A leucine ends the target chain, closing a mostly hydrophobic tail that forms part of the binding site. The target is a PF04359 family protein from Bacteriovoracales, possibly one domain of it, and the binder is a nanobody. All structures and binding effects here are computed, not measured.

Target sequence: MASTEKLKELLDNEYDWPSYYLFKFVVHSDHVDTFKVIVEHDNFMERPSKNGKYVSLTFKKLMNSSEEVLLIYEKVSTVPGIISL

Starting nanobody: EVQLVESGGGLVQAGGSLGLSCSASGLTPRFIGRGWYRQAPGKQREFVARIDLKGFTDYADTVKGRFTISRDNAKNTVYLQMNSLKPEDTAVYYCSSLDEDLDDYWGQGTLVTVSS

Backbone model:
């Protein structure tokens, strides 16, 4: 994982917690189900890529702190090839 | 059109280090993910490393702890620092990028040879 301290700093400068945070990820289509299990969330906007190889997954969640946001990023980092937007 | 150009390949002794870079030129789209793959003679291309817009990185198990991916957005360049090189790391290394429309871009590759 790259430096999460820089991301924490940006989050705390940009947000007054609690706040809704918009999460957006790209995963290989074979890993969509695994991703959903890991995040334990059920309201996604899903958009497949033109060739069907990737899926963009977007969801909004009320977060109480930058640490909670970072925890979501940590959980999903186990999905092979995941891209965080 | 976008071109990805790798550089930094060459011959290095086992245990040595080598840094690769990959520049993007042309009218570049917004890349959301950038990475490296490699292909040894007679083998399938395999994933090496990836970095995304948030700066999160991912590595193949075979290179974890030895290779580091990084980027310089101002130069539109991604890097692969390879340390503790082994003969098994010998391959053509390809730069890859994924844009916001989820289209893939590939470089032509740079050869890394790790001797005995």
């Amino acid at each position: 994982m790259a430096s999460t301290e820089k991301l924490k700093e940006l989050l705390d400068n940009e947000y007054d917690w609690p706040s809704y945070y918009l999460f957006k990820f790209v995963v290989h289509s074979d890993h969509v189900d695994t991703f959903k299990v890991i995040v334990e969330h059920d309201n996604f906007m899903e958009r497949p890529s033109k060739n069907g190889k990737y899926v963009s997954l977007t969801f909004k969640k009320l977060m109480n702190s930058s640490e909670e946001v970072l925890l979501i990023y940590e959980k999903v980092s186990t999905v092979p090839g995941i891209i965080s937007l | 059109e976008v071109q990805l150009v790798e550089s930094g390949g060459g011959l290095v002794q086992a245990g040595g280090s080598l840094g690769l870079s990959c520049s993007a030129s042309g009218l570049t789209p917004r890349f959301i993910g950038r990475g490296w793959y490699r292909q040894a003679p007679g083998k399938q291309r395999e994933f090496v490393a990836r970095i995304d817009l948030k700066g999160f990185t991912d590595y193949a198990d075979t290179v974890k702890g030895r290779f580091t991916i990084s980027r310089d957005n101002a130069k539109n360049t991604v890097y692969l620092q390879m340390n503790s090189l082994k003969p098994e790391d010998t391959a053509v290394y390809y730069c890859s990028s994924l844009d916001e429309d989820l289209d893939d871009y590939w470089g032509q590759g740079t050869l890394v040879t790790v001797s005995s």

Numbering is sequential along each chain, not by an antibody scheme. The starting nanobody is the first running best, and replacements carry forward only when a mutant outranks the running best.

## Mutant 1

Q: In the binder's CDR3, L98 rests against target Y54. What does L98Y do?

A: The mutant ranks far lower than the start, and its placement on the target is uncertain. A tyrosine ring may be too bulky for the space leucine fills.

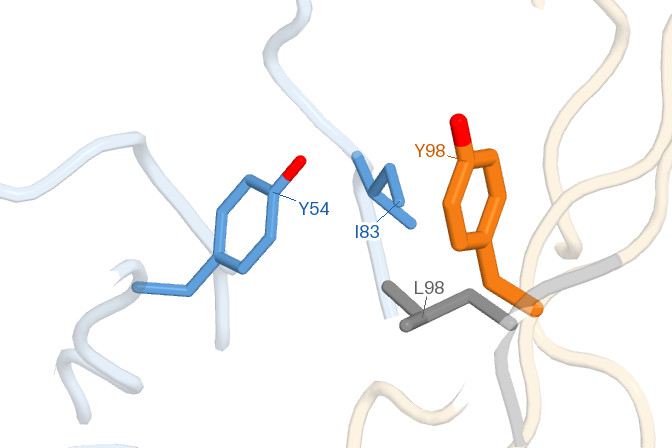
L98Y, with the old side chain in gray, the new one in orange, and target Y54 and I83 in blue. Only one of the repeated predictions is pictured each time, with dashes for its possible hydrogen bonds; the text counts only contacts that most of the models share.

## Mutant 2

Q: Binder F56 touches target M1, L7, Y73 and S84. Binder L98 and L102 share target Y54, and L102 also meets target V26 and S49. How does F56M/L98V/L102V fare?

A: It is predicted to bind far worse, with no reliable pose. Smaller side chains may loosen the packing, but their separate effects are unknown.

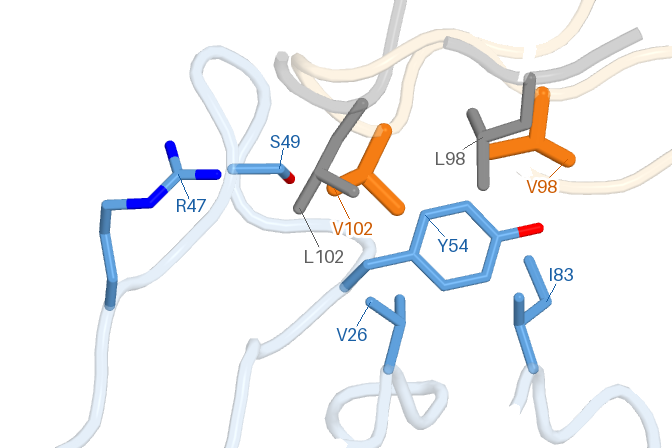
L102V and L98V near target V26, S49, Y54 and I83.

## Mutant 3

Q: Binder F56, in CDR2, lies against target M1, L7, Y73 and S84. What follows from F56W?

A: This mutant ranks lower, and its contacts are uncertain. Tryptophan is still aromatic, so its larger size may be the difficulty.

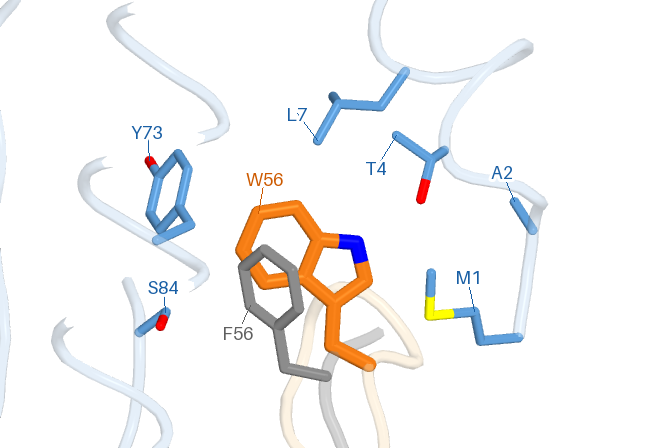
F56W among target M1, L7, Y73 and S84.

## Mutant 4

Q: In CDR2, R50 lies on target G81 and I83, G55 has no lasting partner, and D58 grazes target P80 and G81. Where does R50Y/G55S/D58L rank?

A: It comes out far behind in the prediction, without a dependable complex. Losing arginine's flexible reach along the target's tail could matter, though no replacement is isolated.

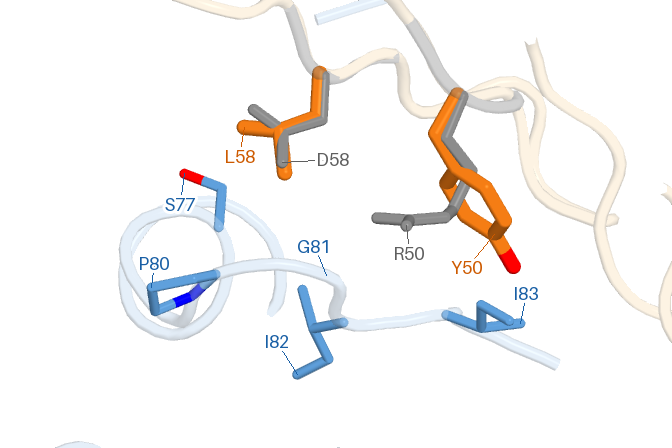
R50Y and D58L, laid onto the earlier pose, near target P80, G81 and I83.

## Mutant 5

Q: G33, in CDR1, only brushes target I83. What is expected of G33T?

A: A much weaker binder is expected, and no clear pose emerges. Threonine may crowd the tail or disfavor a backbone shape that glycine allows.

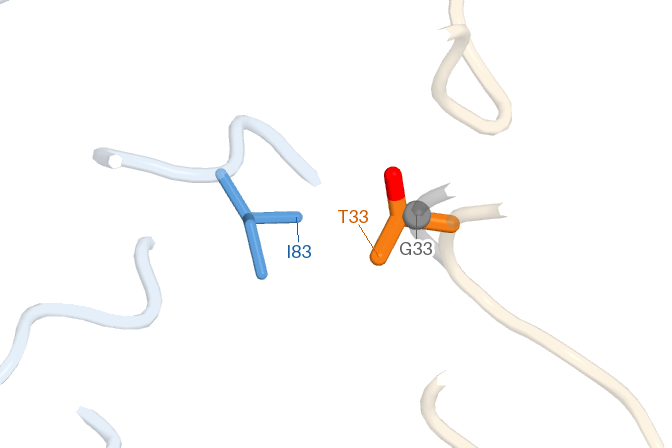
G33T beside target I83.

## Mutant 6

Q: L98G removes the binder side chain that meets target Y54. What happens?

A: The design ranks far worse and cannot be placed reliably. Since tyrosine also fares badly, the position seems to need leucine's particular size and shape.

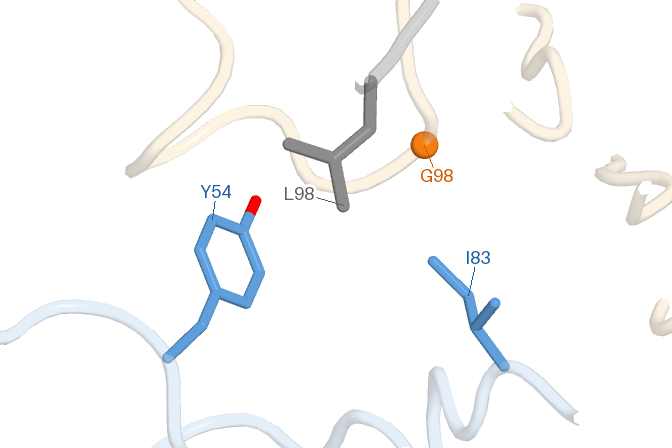
L98G, laid onto the earlier pose, with target Y54 and I83.

## Mutant 7

Q: L102, in CDR3, covers target V26, S49 and Y54. How does L102I compare?

A: It is predicted to bind worse, with its position unresolved. Isoleucine matches leucine in size but branches nearer the backbone, which may suit this surface less.

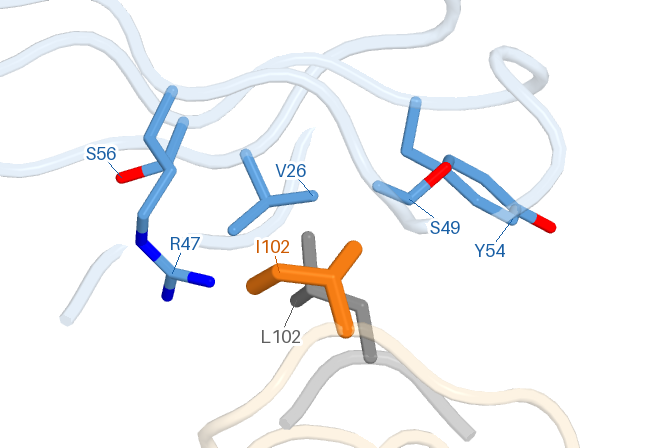
L102I near target V26, S49 and Y54.

## Mutant 8

Q: D52, in CDR2, touches target I83 and hydrogen-bonds to both backbone and side chain of target S84. What does D52Y do?

A: The mutant ranks far lower and has no trustworthy pose. A large ring probably cannot reproduce the short carboxylate's hydrogen bonds.

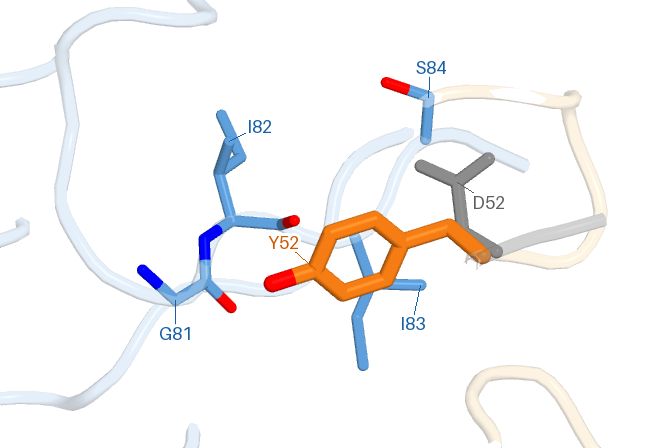
D52Y, laid onto the earlier pose, by target I83 and S84.

## Mutant 9

Q: G55, in CDR2, makes no consistent contact with the target. How does G55V fare?

A: It ranks about the same, so glycine stays. Valine meets target L7, Y73 and S84, and its backbone hydrogen-bonds to that serine. Binder R50 also gains hydrogen bonds to the backbone of target S77 and I82. These added contacts do not explain the level result.

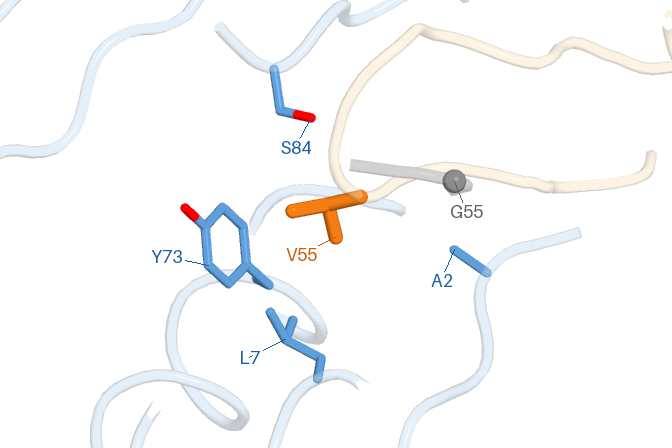
G55V with target A2, L7, Y73 and S84.

## Mutant 10

Q: Binder D52 hydrogen-bonds to target S84, binder T57 skims target M1, and binder L98 meets target Y54. What comes of D52N/T57A/L98W?

A: Predicted binding is far worse, and the arrangement is uncertain. Another ring at 98 is a plausible cause, as is the lost charge at 52, but the effects cannot be separated.

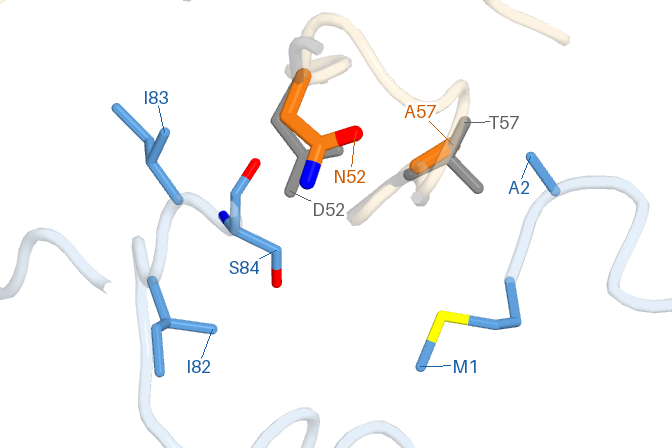
D52N and T57A, laid onto the earlier pose, near target M1, I83 and S84.

## Mutant 11

Q: K54, in CDR2, lies against target S84 and L85 and hydrogen-bonds to the latter's backbone. What does K54L do?

A: It comes out ahead in the prediction and becomes the running best. Leucine gives up the hydrogen bond, keeps both neighbors and adds target Y73. Nonpolar packing between that ring and the terminal leucine probably outweighs a bond that water can also supply.

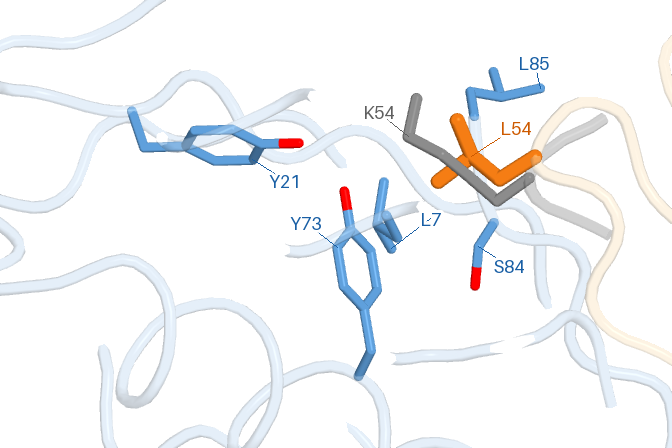
K54L among target Y73, S84 and L85.

## Mutant 12

Q: With K54L carried forward, binder L98 touches target Y54 and I83. Where does L98F rank?

A: It ranks far lower than the running best, with no settled placement. Phenylalanine lacks tyrosine's hydroxyl, so the ring itself seems the likelier problem.

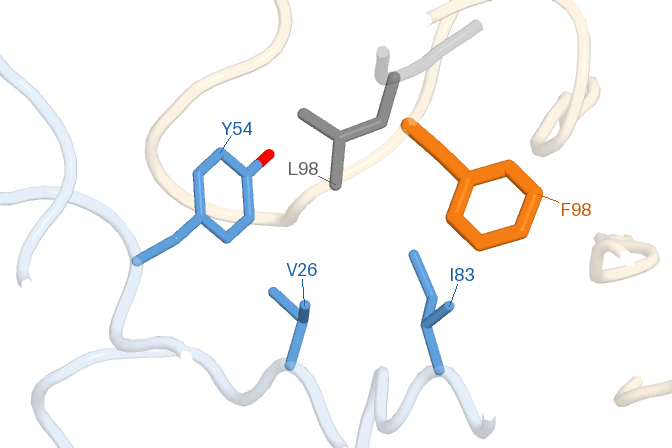
L98F, laid onto the earlier pose, with target V26, Y54 and I83.

## Mutant 13

Q: Binder F56 meets target M1, L7, Y73 and S84, and binder L98 meets target Y54 and I83. D104, in CDR3, forms a salt bridge with target K53 and a hydrogen bond with target Y54. How does F56V/L98M/D104E fare?

A: It is expected to be a much weaker binder, and its contacts cannot be trusted. Glutamate preserves the charge, so suspicion falls more on the two altered hydrophobic residues.

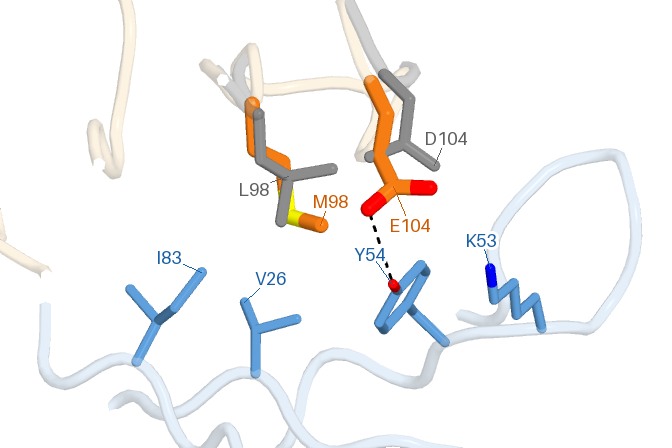
L98M and D104E near target K53, Y54 and I83.

## Mutant 14

Q: Binder L54 sits against target Y73, S84 and L85. What follows from L54I?

A: The mutant ranks worse, and leucine stays. Isoleucine touches the same residues, so the contacts do not explain the drop; its branching may fit less comfortably.

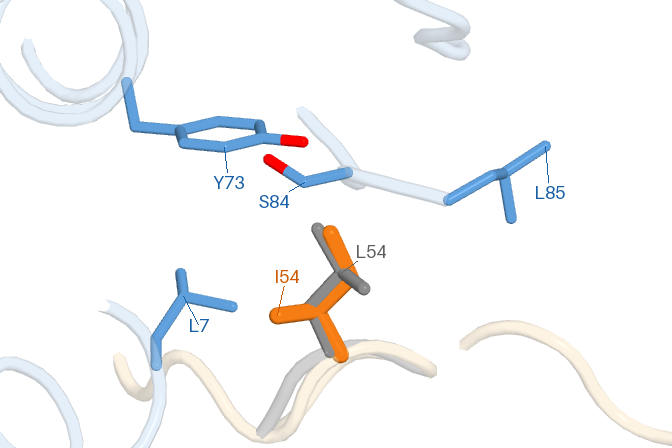
L54I beside target Y73, S84 and L85.

## Mutant 15

Q: L53, in CDR2, leans on target L85. What is predicted for L53A?

A: It is predicted to bind better, and L53A joins K54L in the running best. Alanine still reaches target L85, while binder F56 loses target M1 and binder L98 loses target I83. The contacts do not account for the gain, though less bulk may let the loop settle.

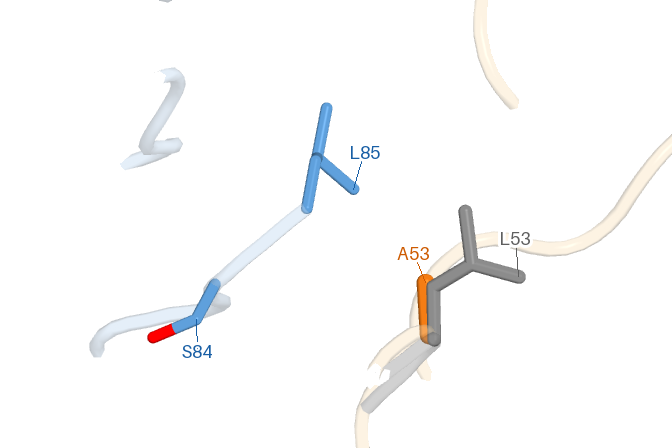
L53A next to target S84 and L85.

## Mutant 16

Q: Binder G55 now shares a backbone hydrogen bond with target A2. What does G55Y do?

A: The ranking hardly moves, so the replacement is not kept. Tyrosine loses that bond and only grazes target S3, suggesting that the bond contributes little.

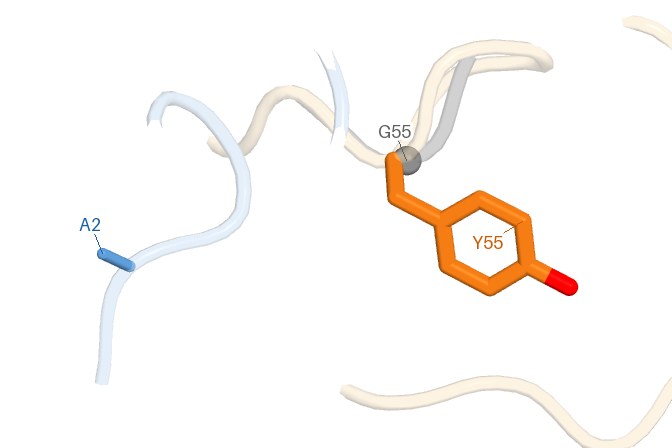
G55Y near target A2.

## Mutant 17

Q: Binder F56 touches target L7, Y73 and S84, while binder L98 and L102 together cover target V26, S49 and Y54. How does F56I/L98E/L102F compare?

A: It falls far behind in the prediction and lacks a credible pose. A charge at hydrophobic position 98 could be costly, although either other replacement may contribute.

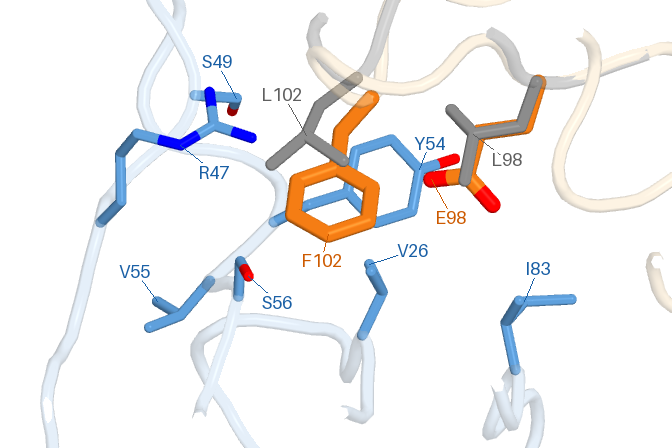
L102F and L98E, laid onto the earlier pose, near target V26, S49 and Y54.

## Mutant 18

Q: Binder A53 touches target L85, binder L54 touches target Y73, S84 and L85, and binder L102 touches target V26, S49 and Y54. Where does A53L/L54K/L102M rank?

A: It ranks about level, leaving the running best unchanged. Binder L53 just brushes target S84, and binder K54 trades target Y73 for its old hydrogen bond. Methionine keeps leucine's partners and adds target R47, V55 and S56, while binder I32 gains target V26. This mutant is simply the start plus L102M, so methionine's flexible reach probably offsets the two reversions.

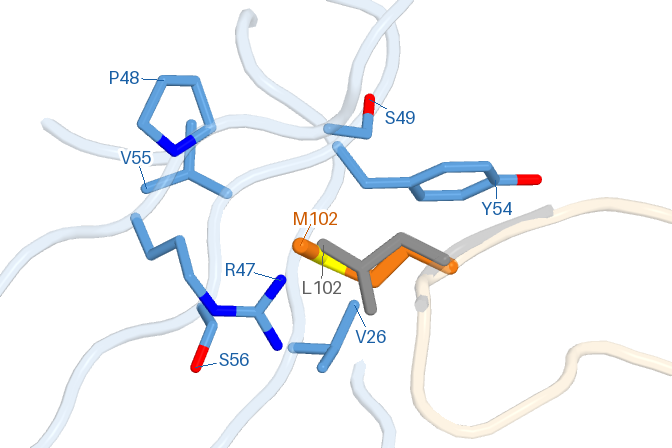
L102M against target V26, R47, S49, Y54, V55 and S56.

## Mutant 19

Q: P29, in CDR1, has no stable target contact. Binder G55 bonds to the backbone of target A2, and binder D104 pairs with target K53 and Y54. What comes of P29S/G55Y/D104E?

A: It ranks higher, and all three replacements are kept. Binder S29 and Y55 hold no regular contacts, and E104 repeats aspartate's interactions, so the contacts leave the gain unexplained. G55Y alone changes little, but that does not assign credit among the combined replacements.

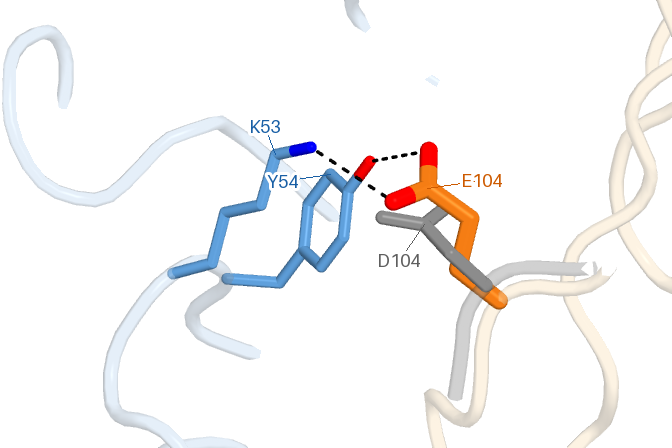
D104E with target K53 and Y54.

## What the target wants

The overall best is mutant 19, which carries P29S/L53A/K54L/G55Y/D104E. It ranks far higher than the start, and its interface is predicted with confidence.

Final sequence: EVQLVESGGGLVQAGGSLGLSCSASGLTSRFIGRGWYRQAPGKQREFVARIDALYFTDYADTVKGRFTISRDNAKNTVYLQMNSLKPEDTAVYYCSSLDEDLDEYWGQGTLVTVSS

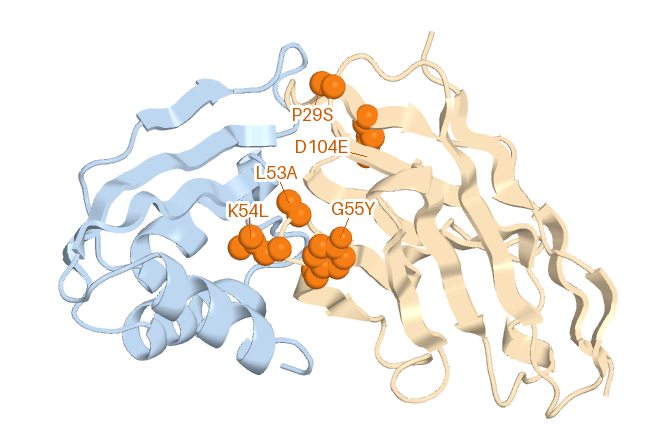
The whole final complex, with the target in pale blue, the binder in pale orange and side chains that differ from the start as orange spheres.

Along the target's tail, the predictions favor binder D52 bonding to target S84, flanked by binder I32 and R50 on target I83. They prefer a small alanine at binder position 53, leucine over lysine or isoleucine at 54, and phenylalanine at 56 against target L7 and Y73. Binder position 55 tolerates glycine, valine or tyrosine.

Around target Y54, they favor a binder with leucine at 98, leucine or possibly methionine at 102, and an acidic residue at 104 to pair with target K53. They disfavor rings or glycine at binder position 98, tyrosine at 52, threonine at 33, tryptophan at 56 and isoleucine at 102. At the hydrophobic positions, predicted binding seems to depend on shape as well as nonpolar character.